Substitutions in a minibinder against an OmpR/PhoB-type domain-containing protein

The target is an OmpR/PhoB-type domain-containing protein from Eubacteriales, or possibly one domain of it: MQDGEEQILKSILSFLSDTFEITLVEPEQSVKVDFPGLTIFPFERKVMVEGEEVSFTLHEFDLLLFLSSHPQQVFTKKQLYEAVWEDLPIHVDAKVECIISSIRKKLREYAAKEYIKTIWGVGYKFDPS

The starting binder has 63 residues: MSLKRRVKLAIEYTTYIYNRLLEQLRQAEGRGDRREARRVRRALRTVAGILEILYGMRYRLAQ

The predicted pose of the binder on its target:
């Protein structure tokens, strides 16, 4: 059963990479999520900021990837927690706020652009413009 | 990396693709390019179908 699911997944990723030239100059190399000054390689768990590789923890990476996959969409802290953490929703606001702060600090070290915007009273959004 | 995590990442990537296609559609419609808008709508249907497959995989892997 899982061998069949594995093959389906590989076929989907190959199809997407070959068919849709939305984000890629080099579509045969690797799957990537690309914005001005920021490139994320989901399967390599690698993030490039203004040409420099920047190290992110697991939750930082997952949150950044989730947000960047939904540009301009506003998410509450609860929604972000549920998307990234697979456990009981304990200390939701503090955990999300801490991870967002850490992501912003790491991005700001290399880029002047602010990718993650706070929507006061609501949550956060990814705005790469 | 586990299959469950790889499916989660594929959903995020495929969602990113879907949102890029929506932006392309908006731009094609804004300039009146009906031929391009039709091509992008077909691509959107394909990517939506892929997302359905991936959601089904996620559901099965969660059981």
């Amino acid at each position: 059963m899982q061998d069949g699911e594995e093959q389906i997944l590989k076929s989907i990723l190959s199809f997407l990479s070959d068919t849709f030239e939305i984000t890629l100059v080099e579509p045969e190399q690797s799957v990537k999520v690309d914005f001005p000054g920021l490139t994320i390689f989901p399967f390599e768990r690698k993030v490039m900021v203004e040409g420099e590789e920047v190290s992110f923890t697991l939750h930082e990476f997952d949150l950044l990837l989730f947000l960047s996959s939904h540009p301009q969409q506003v998410f509450t802290k609860k929604q972000l927690y549920e998307a990234v953490w697979e456990d009981l929703p304990i200390h939701v606001d503090a955990k999300v706020e801490c991870i967002i702060s850490s992501i912003r600090k790491k991005l700001r070290e290399y880029a002047a652009k602010e990718y993650i915007k706070t929507i006061w009273g609501v949550g956060y959004k990814f705005d790469p413009s | 990396m586990s299959l469950k995590r790889r499916v989660k990442l594929a959903i995020e990537y495929t969602t990113y693709i879907y949102n890029r296609l929506l932006e392309q559609l908006r731009q094609a419609e804004g300039r009146g390019d009906r031929r391009e808008a039709r091509r992008v709508r077909r691509a959107l249907r394909t990517v939506a179908g892929i997302l359905e497959i991936l959601y089904g995989m996620r559901y099965r892997l969660a059981q």

The binder lays two helices across a largely helical site. One side of the site is a hydrophobic strip of target Leu9, Ile12, Leu16 and Phe20. The other includes Phe43, Leu65 and Phe66, strand residues Val33 to Phe35, and polar Ser69, while acidic Glu5, Glu6 and Asp62 pair with binder arginines.

All structures and outcomes here are computed, and nothing is measured in a lab. Each candidate is compared with its parent, the best design so far.

1. Binder Ala10, in the first helix, only grazes target Leu9, Leu13 and Phe43. What does A10L do to the strength of the complex? It is predicted to strengthen it. Leucine rests against target Leu9, Ile12 and Phe43, probably filling hydrophobic space that a methyl group leaves open. This candidate becomes the parent.

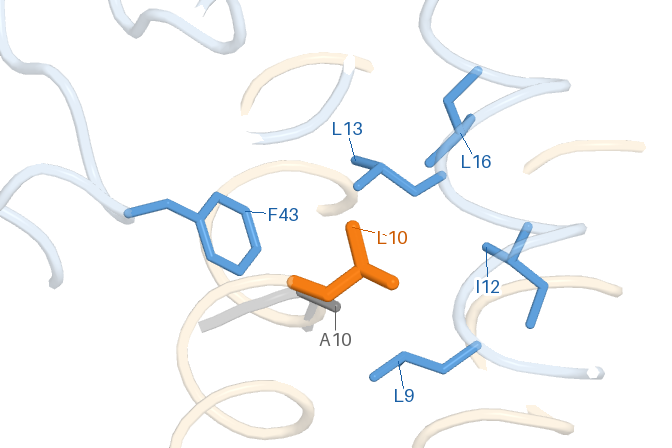
A10L, with the old side chain in gray, the new one in orange, and target Leu9, Ile12, Leu13, Leu16 and Phe43 in blue. In every panel, a dashed line is a polar contact in that particular model; the text counts only contacts that most of the models share.

2. Next door, binder Leu9 lies against target Pro42 and Phe43. Is the interaction likely to be reinforced by L9R? No, it is predicted to be badly undermined, and Leu9 stays. The candidate cannot be placed reliably on the target, plausibly because a charged group is costly to bury against these nonpolar rings.

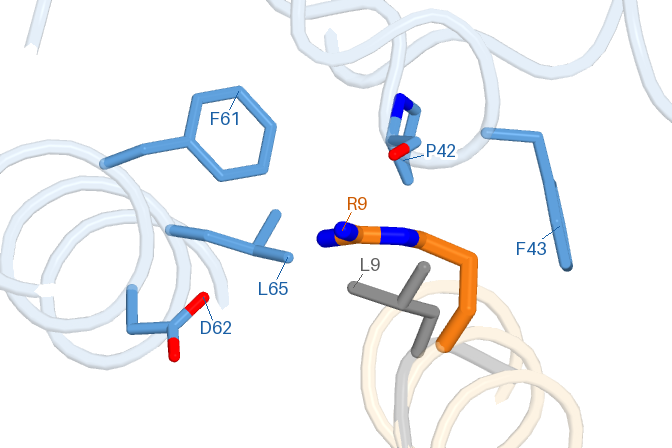
L9R laid onto the parent's pose, with target Pro42, Phe43, Phe61, Asp62 and Leu65.

3. Further along the helix, binder Asn19 hydrogen-bonds to the backbone of target Ser69 and touches Pro71. How is binding affected by N19Q? Very negatively, in the prediction, so the parent stands. No dependable bound structure emerges. Glutamine keeps the amide, but its extra methylene may carry that group past its backbone partner.

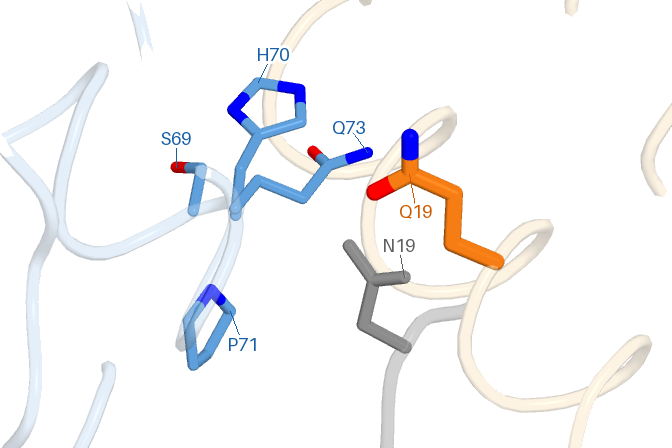
N19Q beside target Ser69, His70, Pro71 and Gln73.

4. Binder Leu21 makes only glancing contact with target Phe20. What is the expected binding outcome of L21Q? Probably improved binding, and the substitution is carried forward. Gln21 settles against Phe20. Elsewhere, binder Val7 gains contact with target Leu9, binder Tyr13 reaches target Leu13, and binder Arg20 hydrogen-bonds to the backbone of target Phe20, while binder Ile53 leaves target Ile12. The benefit may come from a small reseating of the binder as much as from glutamine itself.

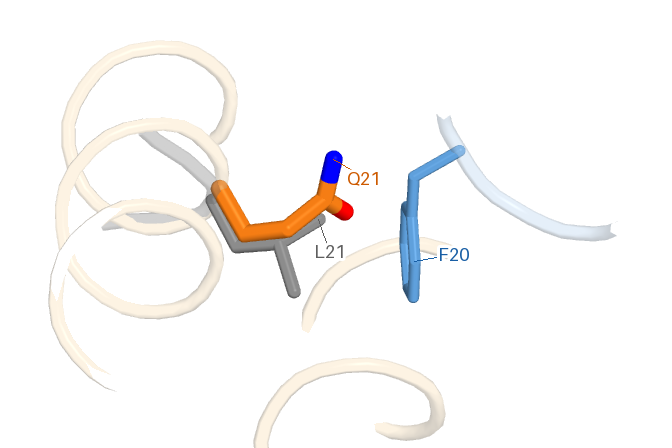
L21Q beside target Phe20.

5. Binder Leu10 now touches target Leu9, Ile12, Leu13 and Phe43. Does L10I improve complementarity at the interface? No, predicted binding worsens, and leucine is kept. Isoleucine holds on to target Leu9 and Phe43 but loses Ile12 and Leu13, suggesting that a branch close to the backbone fits this space less well. A new salt bridge from binder Arg20 to target Glu21 and a contact from binder Met57 to target Ile8 do not make up the difference.

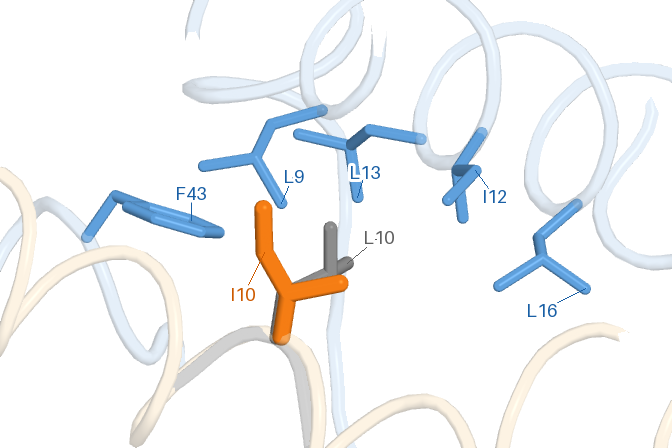
L10I among target Leu9, Ile12, Leu13, Leu16 and Phe43.

6. Binder Tyr13, in the middle of the first helix, contacts target Leu13, Leu16, Glu21 and Val31, and hydrogen-bonds to Glu21. What does Y13F do to the strength of the complex? It weakens the modelled complex greatly, leaving no trustworthy pose, so Tyr13 remains. Only the hydroxyl is removed, which suggests that the ring's polar tip matters, although it does not show that Glu21 is the necessary partner.

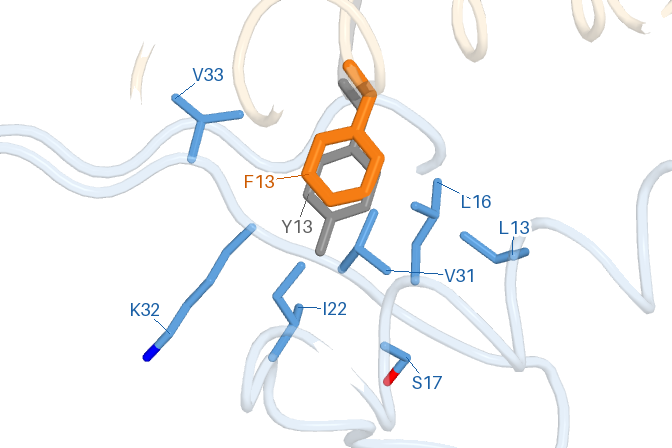
Y13F with nearby target residues, including Leu13, Leu16, Ile22 and Val31.

7. Binder Tyr16 sits against target Val33, Phe35 and Ser69 and hydrogen-bonds to the backbone of Asp34. Is the interaction likely to be reinforced by Y16E? No, it is expected to be severely undermined, and the parent is unchanged. The binder's placement becomes uncertain. Glutamate lacks the ring that covers the target strand, and it may also be repelled by Asp34.

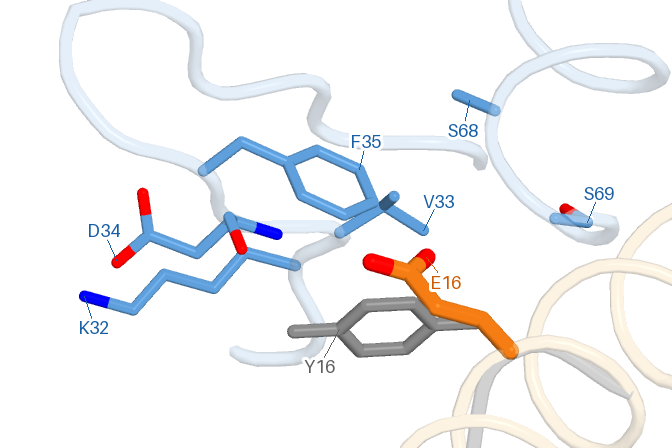
Y16E laid onto the parent's pose, with target Val33, Asp34, Phe35 and Ser69.

8. Binder Lys8 donates a hydrogen bond to the backbone of target Ala83. How is binding affected by K8I? Predicted binding falls sharply, and lysine stays. There is no reliable structure to inspect, but a short nonpolar side chain cannot offer the long reach and amino group that a backbone carbonyl here probably calls for.

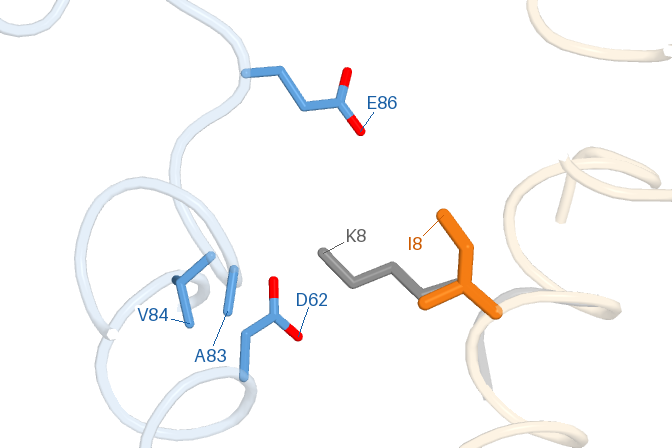
K8I near target Asp62, Ala83, Val84 and Glu86.

9. Binder Asn19 still bonds to the backbone of target Ser69, beside Pro71. What is the expected binding outcome of N19D? Probably much diminished binding, so the candidate is dropped. Its pose is unresolved. Aspartate matches asparagine in size but cannot donate a hydrogen bond to a carbonyl. Taken with N19Q, this suggests that the position needs both a donor and a short reach.

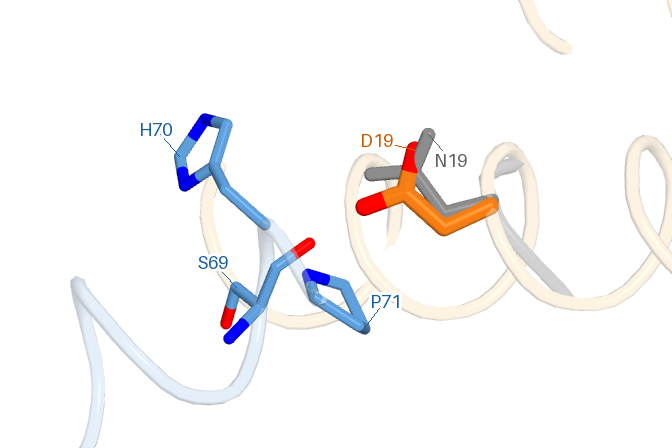
N19D laid onto the parent's pose, with target Ser69, His70 and Pro71.

10. Binder Ile17 leans on target Phe20 in the hydrophobic strip. Does I17L improve complementarity? No, computed binding is about the same, and the parent keeps isoleucine. Leucine touches target Leu16 as well as Phe20, and binder Met57 reaches target Ile8. Binder Tyr13 gains target Lys32 but loses Leu13 and its bond to Glu21, while binder Leu10 leaves target Leu9. The gains and losses appear to cancel.

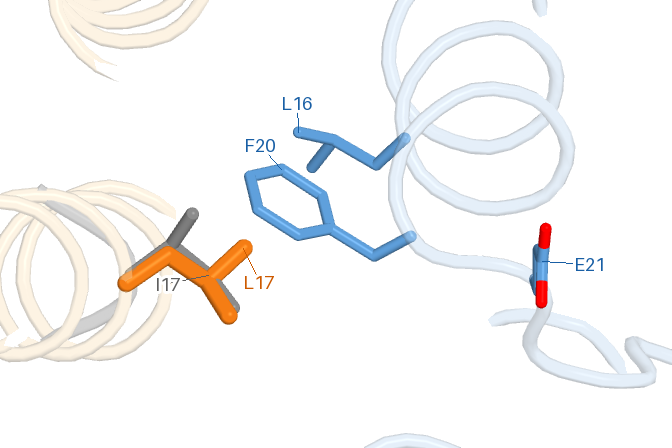
I17L beside target Leu16, Phe20 and Glu21.

11. Binder Glu12 lies over target Leu65 and Phe66 and makes a backbone hydrogen bond to Ser69. What does E12I do to the strength of the complex? It is predicted to weaken it greatly, and the substitution is discarded. No convincing bound arrangement is found. Hydrophobicity alone seems insufficient for this patch, perhaps because isoleucine puts its bulk too near the helix backbone.

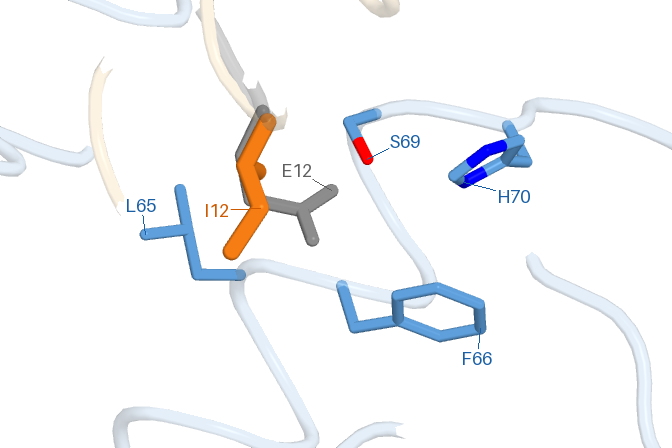
E12I with target Leu65, Phe66, Ser69 and His70.

12. Binder Tyr16 spans target Val33, Phe35 and Ser69 while bonding to the Asp34 backbone. Is the interaction likely to be reinforced by Y16H? No, the modelled interaction is heavily undermined, with no settled pose, and tyrosine stays. Histidine is aromatic and can form hydrogen bonds, but like glutamate it may be too short and polar to cover the strand and reach its backbone.

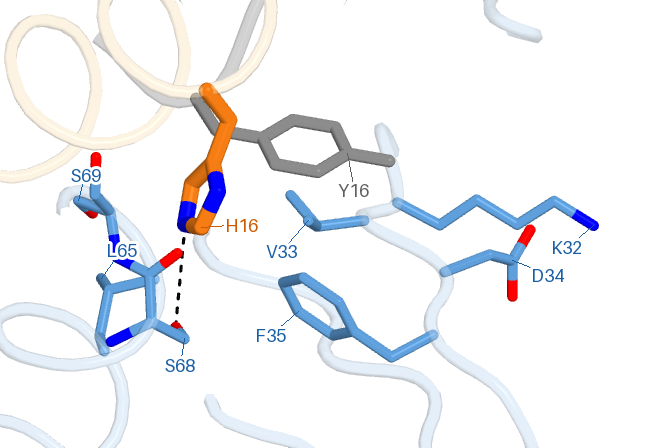
Y16H with target residues including Val33, Asp34, Phe35, Leu65 and Ser69.

13. Binder Arg20 hydrogen-bonds to the backbone of target Phe20. How is binding affected by R20Y? The predicted effect is strongly negative, so arginine is retained. The candidate has no dependable placement, which leaves the cause open. A rigid ring may be harder to accommodate here than a flexible, positive side chain near target Glu21.

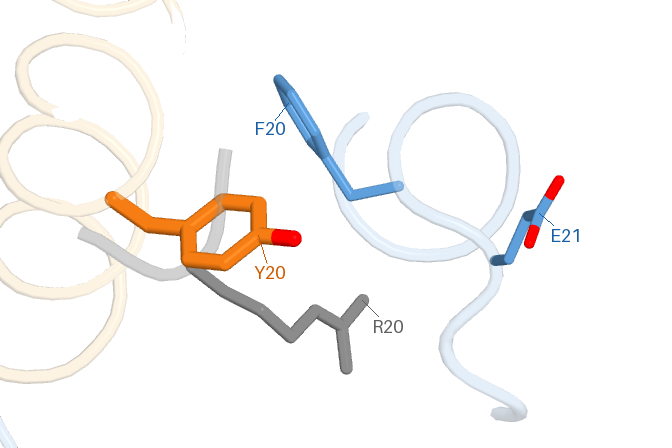
R20Y beside target Phe20 and Glu21.

14. Binder Glu12 still covers target Leu65 and Phe66, with its backbone bond to Ser69. What is the expected binding outcome of E12F? Probably improved binding, and this candidate becomes the parent. Phe12 lies on the same hydrophobic residues, without the Ser69 bond. Binder Lys8 moves its hydrogen bond from the backbone of target Ala83 to that of Val84, and binder Asn19 leaves target Pro71. A flat ring plausibly covers this patch better than either charged glutamate or branched isoleucine.

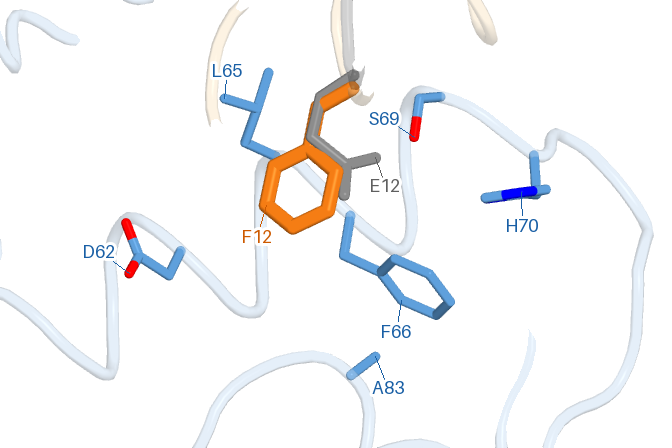
E12F with target Asp62, Leu65, Phe66, Ser69, His70 and Ala83.

15. Binder Leu10 is nestled among target Leu9, Ile12, Leu13 and Phe43. Does L10F improve complementarity? No, predicted binding becomes far worse, and leucine stays. The binder can no longer be positioned with confidence. The ring may be too bulky for the way this parent sits on the target.

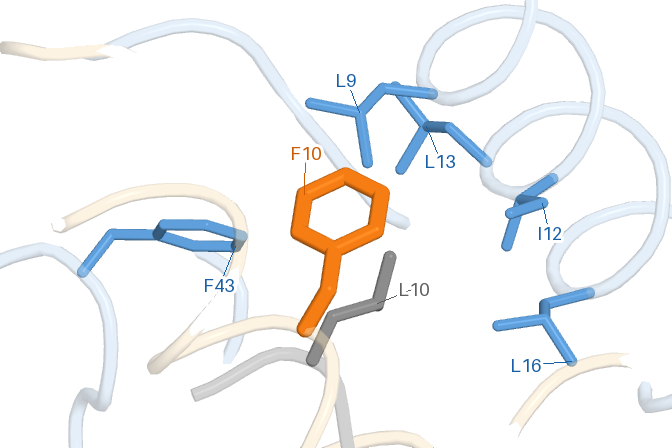
L10F among target Leu9, Ile12, Leu13, Leu16 and Phe43.

16. In the parent that now carries Phe12, binder Ile17 touches target Phe20. What does I17L do to the strength of this complex? It strengthens it in the prediction, and it is carried forward. Leu17 again spans target Leu16 and Phe20, while binder Arg6 gains target Leu9 and binder Met57 gains target Ile8. Binder Thr14 and Ala43 lose target Leu16 and Phe20, respectively. Binder Tyr13 also loses its bond to target Glu21, so that bond alone is unlikely to explain Y13F. Only E12F separates this parent from the one in which I17L is neutral, so Phe12 probably changes how the helix is seated.

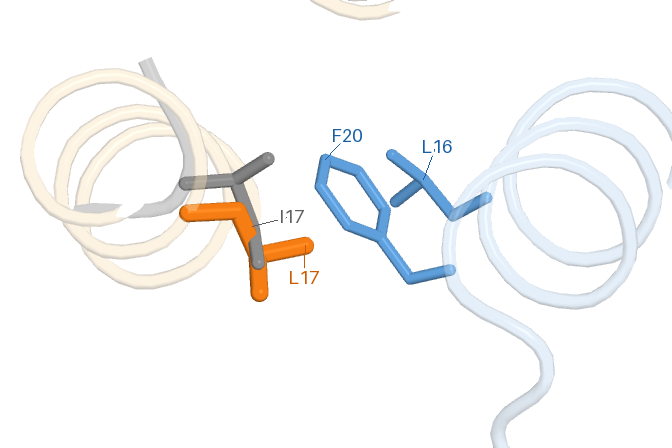
I17L beside target Leu16 and Phe20.

17. With Leu17 in place, binder Leu10 contacts target Leu13 and Phe43. Is the interaction likely to be reinforced by L10F in this setting? No, it is predicted to be left about as it is, and the parent keeps leucine. The ring reaches target Leu9, Ile12, Leu13, Glu28 and Phe43, while binder Leu3 loses target Leu9. Leu17 may shift the binder enough to make room for phenylalanine, but the broader contact brings no evident benefit.

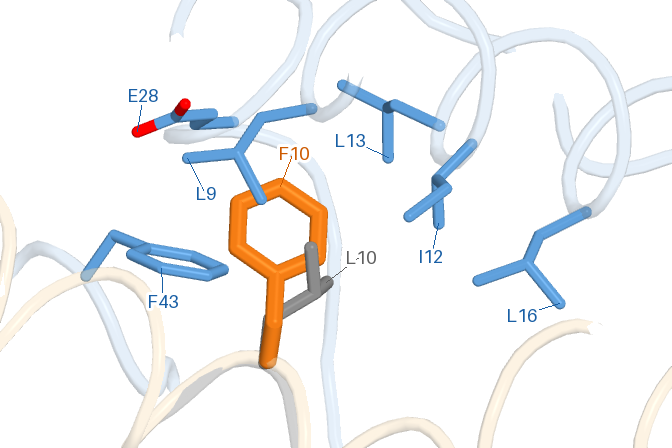
L10F among target Leu9, Ile12, Leu13, Leu16, Glu28 and Phe43.

18. Binder Val7, early in the first helix, rests on target Leu9. How is binding affected by V7K? Very negatively, as computed, so valine stays. Lysine keeps the Leu9 contact and forms a salt bridge with target Glu5, and binder Leu3, Leu10 and Ile50 gain target Glu6, Leu9 and Phe15, respectively. However, the salt bridges from binder Arg5 to target Asp62 and from binder Arg60 to target Glu5 disappear, as does the contact of binder Arg6 with target Leu9. The lysine may compete with Arg60 for Glu5 and pull the interface out of position.

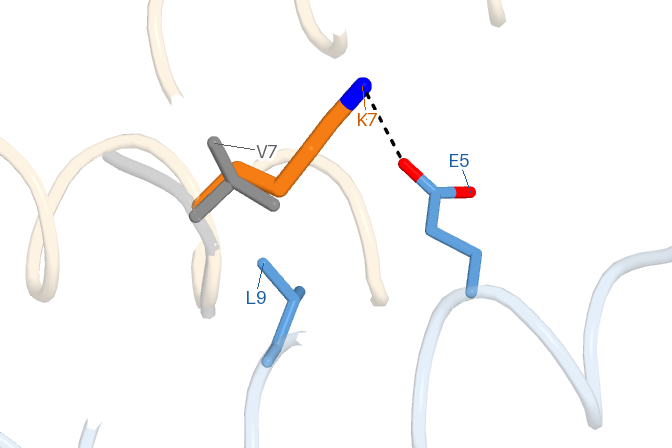
V7K beside target Glu5 and Leu9.

The best design carries A10L+E12F+I17L+L21Q and is predicted to bind far better than the start: MSLKRRVKLLIFYTTYLYNRQLEQLRQAEGRGDRREARRVRRALRTVAGILEILYGMRYRLAQ

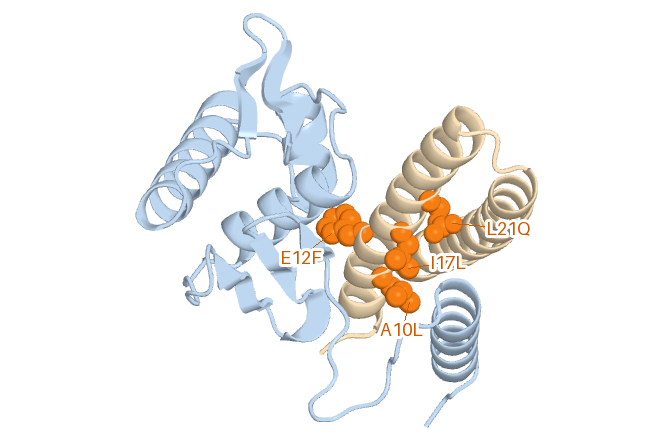
The whole final complex, with the target in pale blue, the binder in pale orange, and the side chains that differ from the start as orange spheres.

Along the target's hydrophobic strip, the predictions favor leucine at binder position 10 and, once Phe12 is present, at position 17, with Gln21 beside target Phe20. Binder Val7 and the second helix's Val47, Ile50, Leu54 and Met57 also cover this side, although that helix is untested. On the other side they favor binder Leu9 against target Phe43, and an aromatic ring at binder position 12 over target Leu65 and Phe66.

They also favor keeping particular polar groups on the binder: the hydroxyl of Tyr13, the ring and hydroxyl of Tyr16 against the target strand, and the short amide of Asn19 at target Ser69. Binder Lys8 belongs with these, ending up paired with target Asp62, Glu86 and the Val84 backbone. Arginine is preferred to tyrosine at binder position 20, though the final contacts do not explain why.

The predictions argue against positive charge at binder positions 7 and 9, isoleucine at 8, 10 and 12, and even close look-alikes at 13 and 19. They also suggest retrying a neutral substitution after the parent changes, since its effect can depend on the rest of the helix.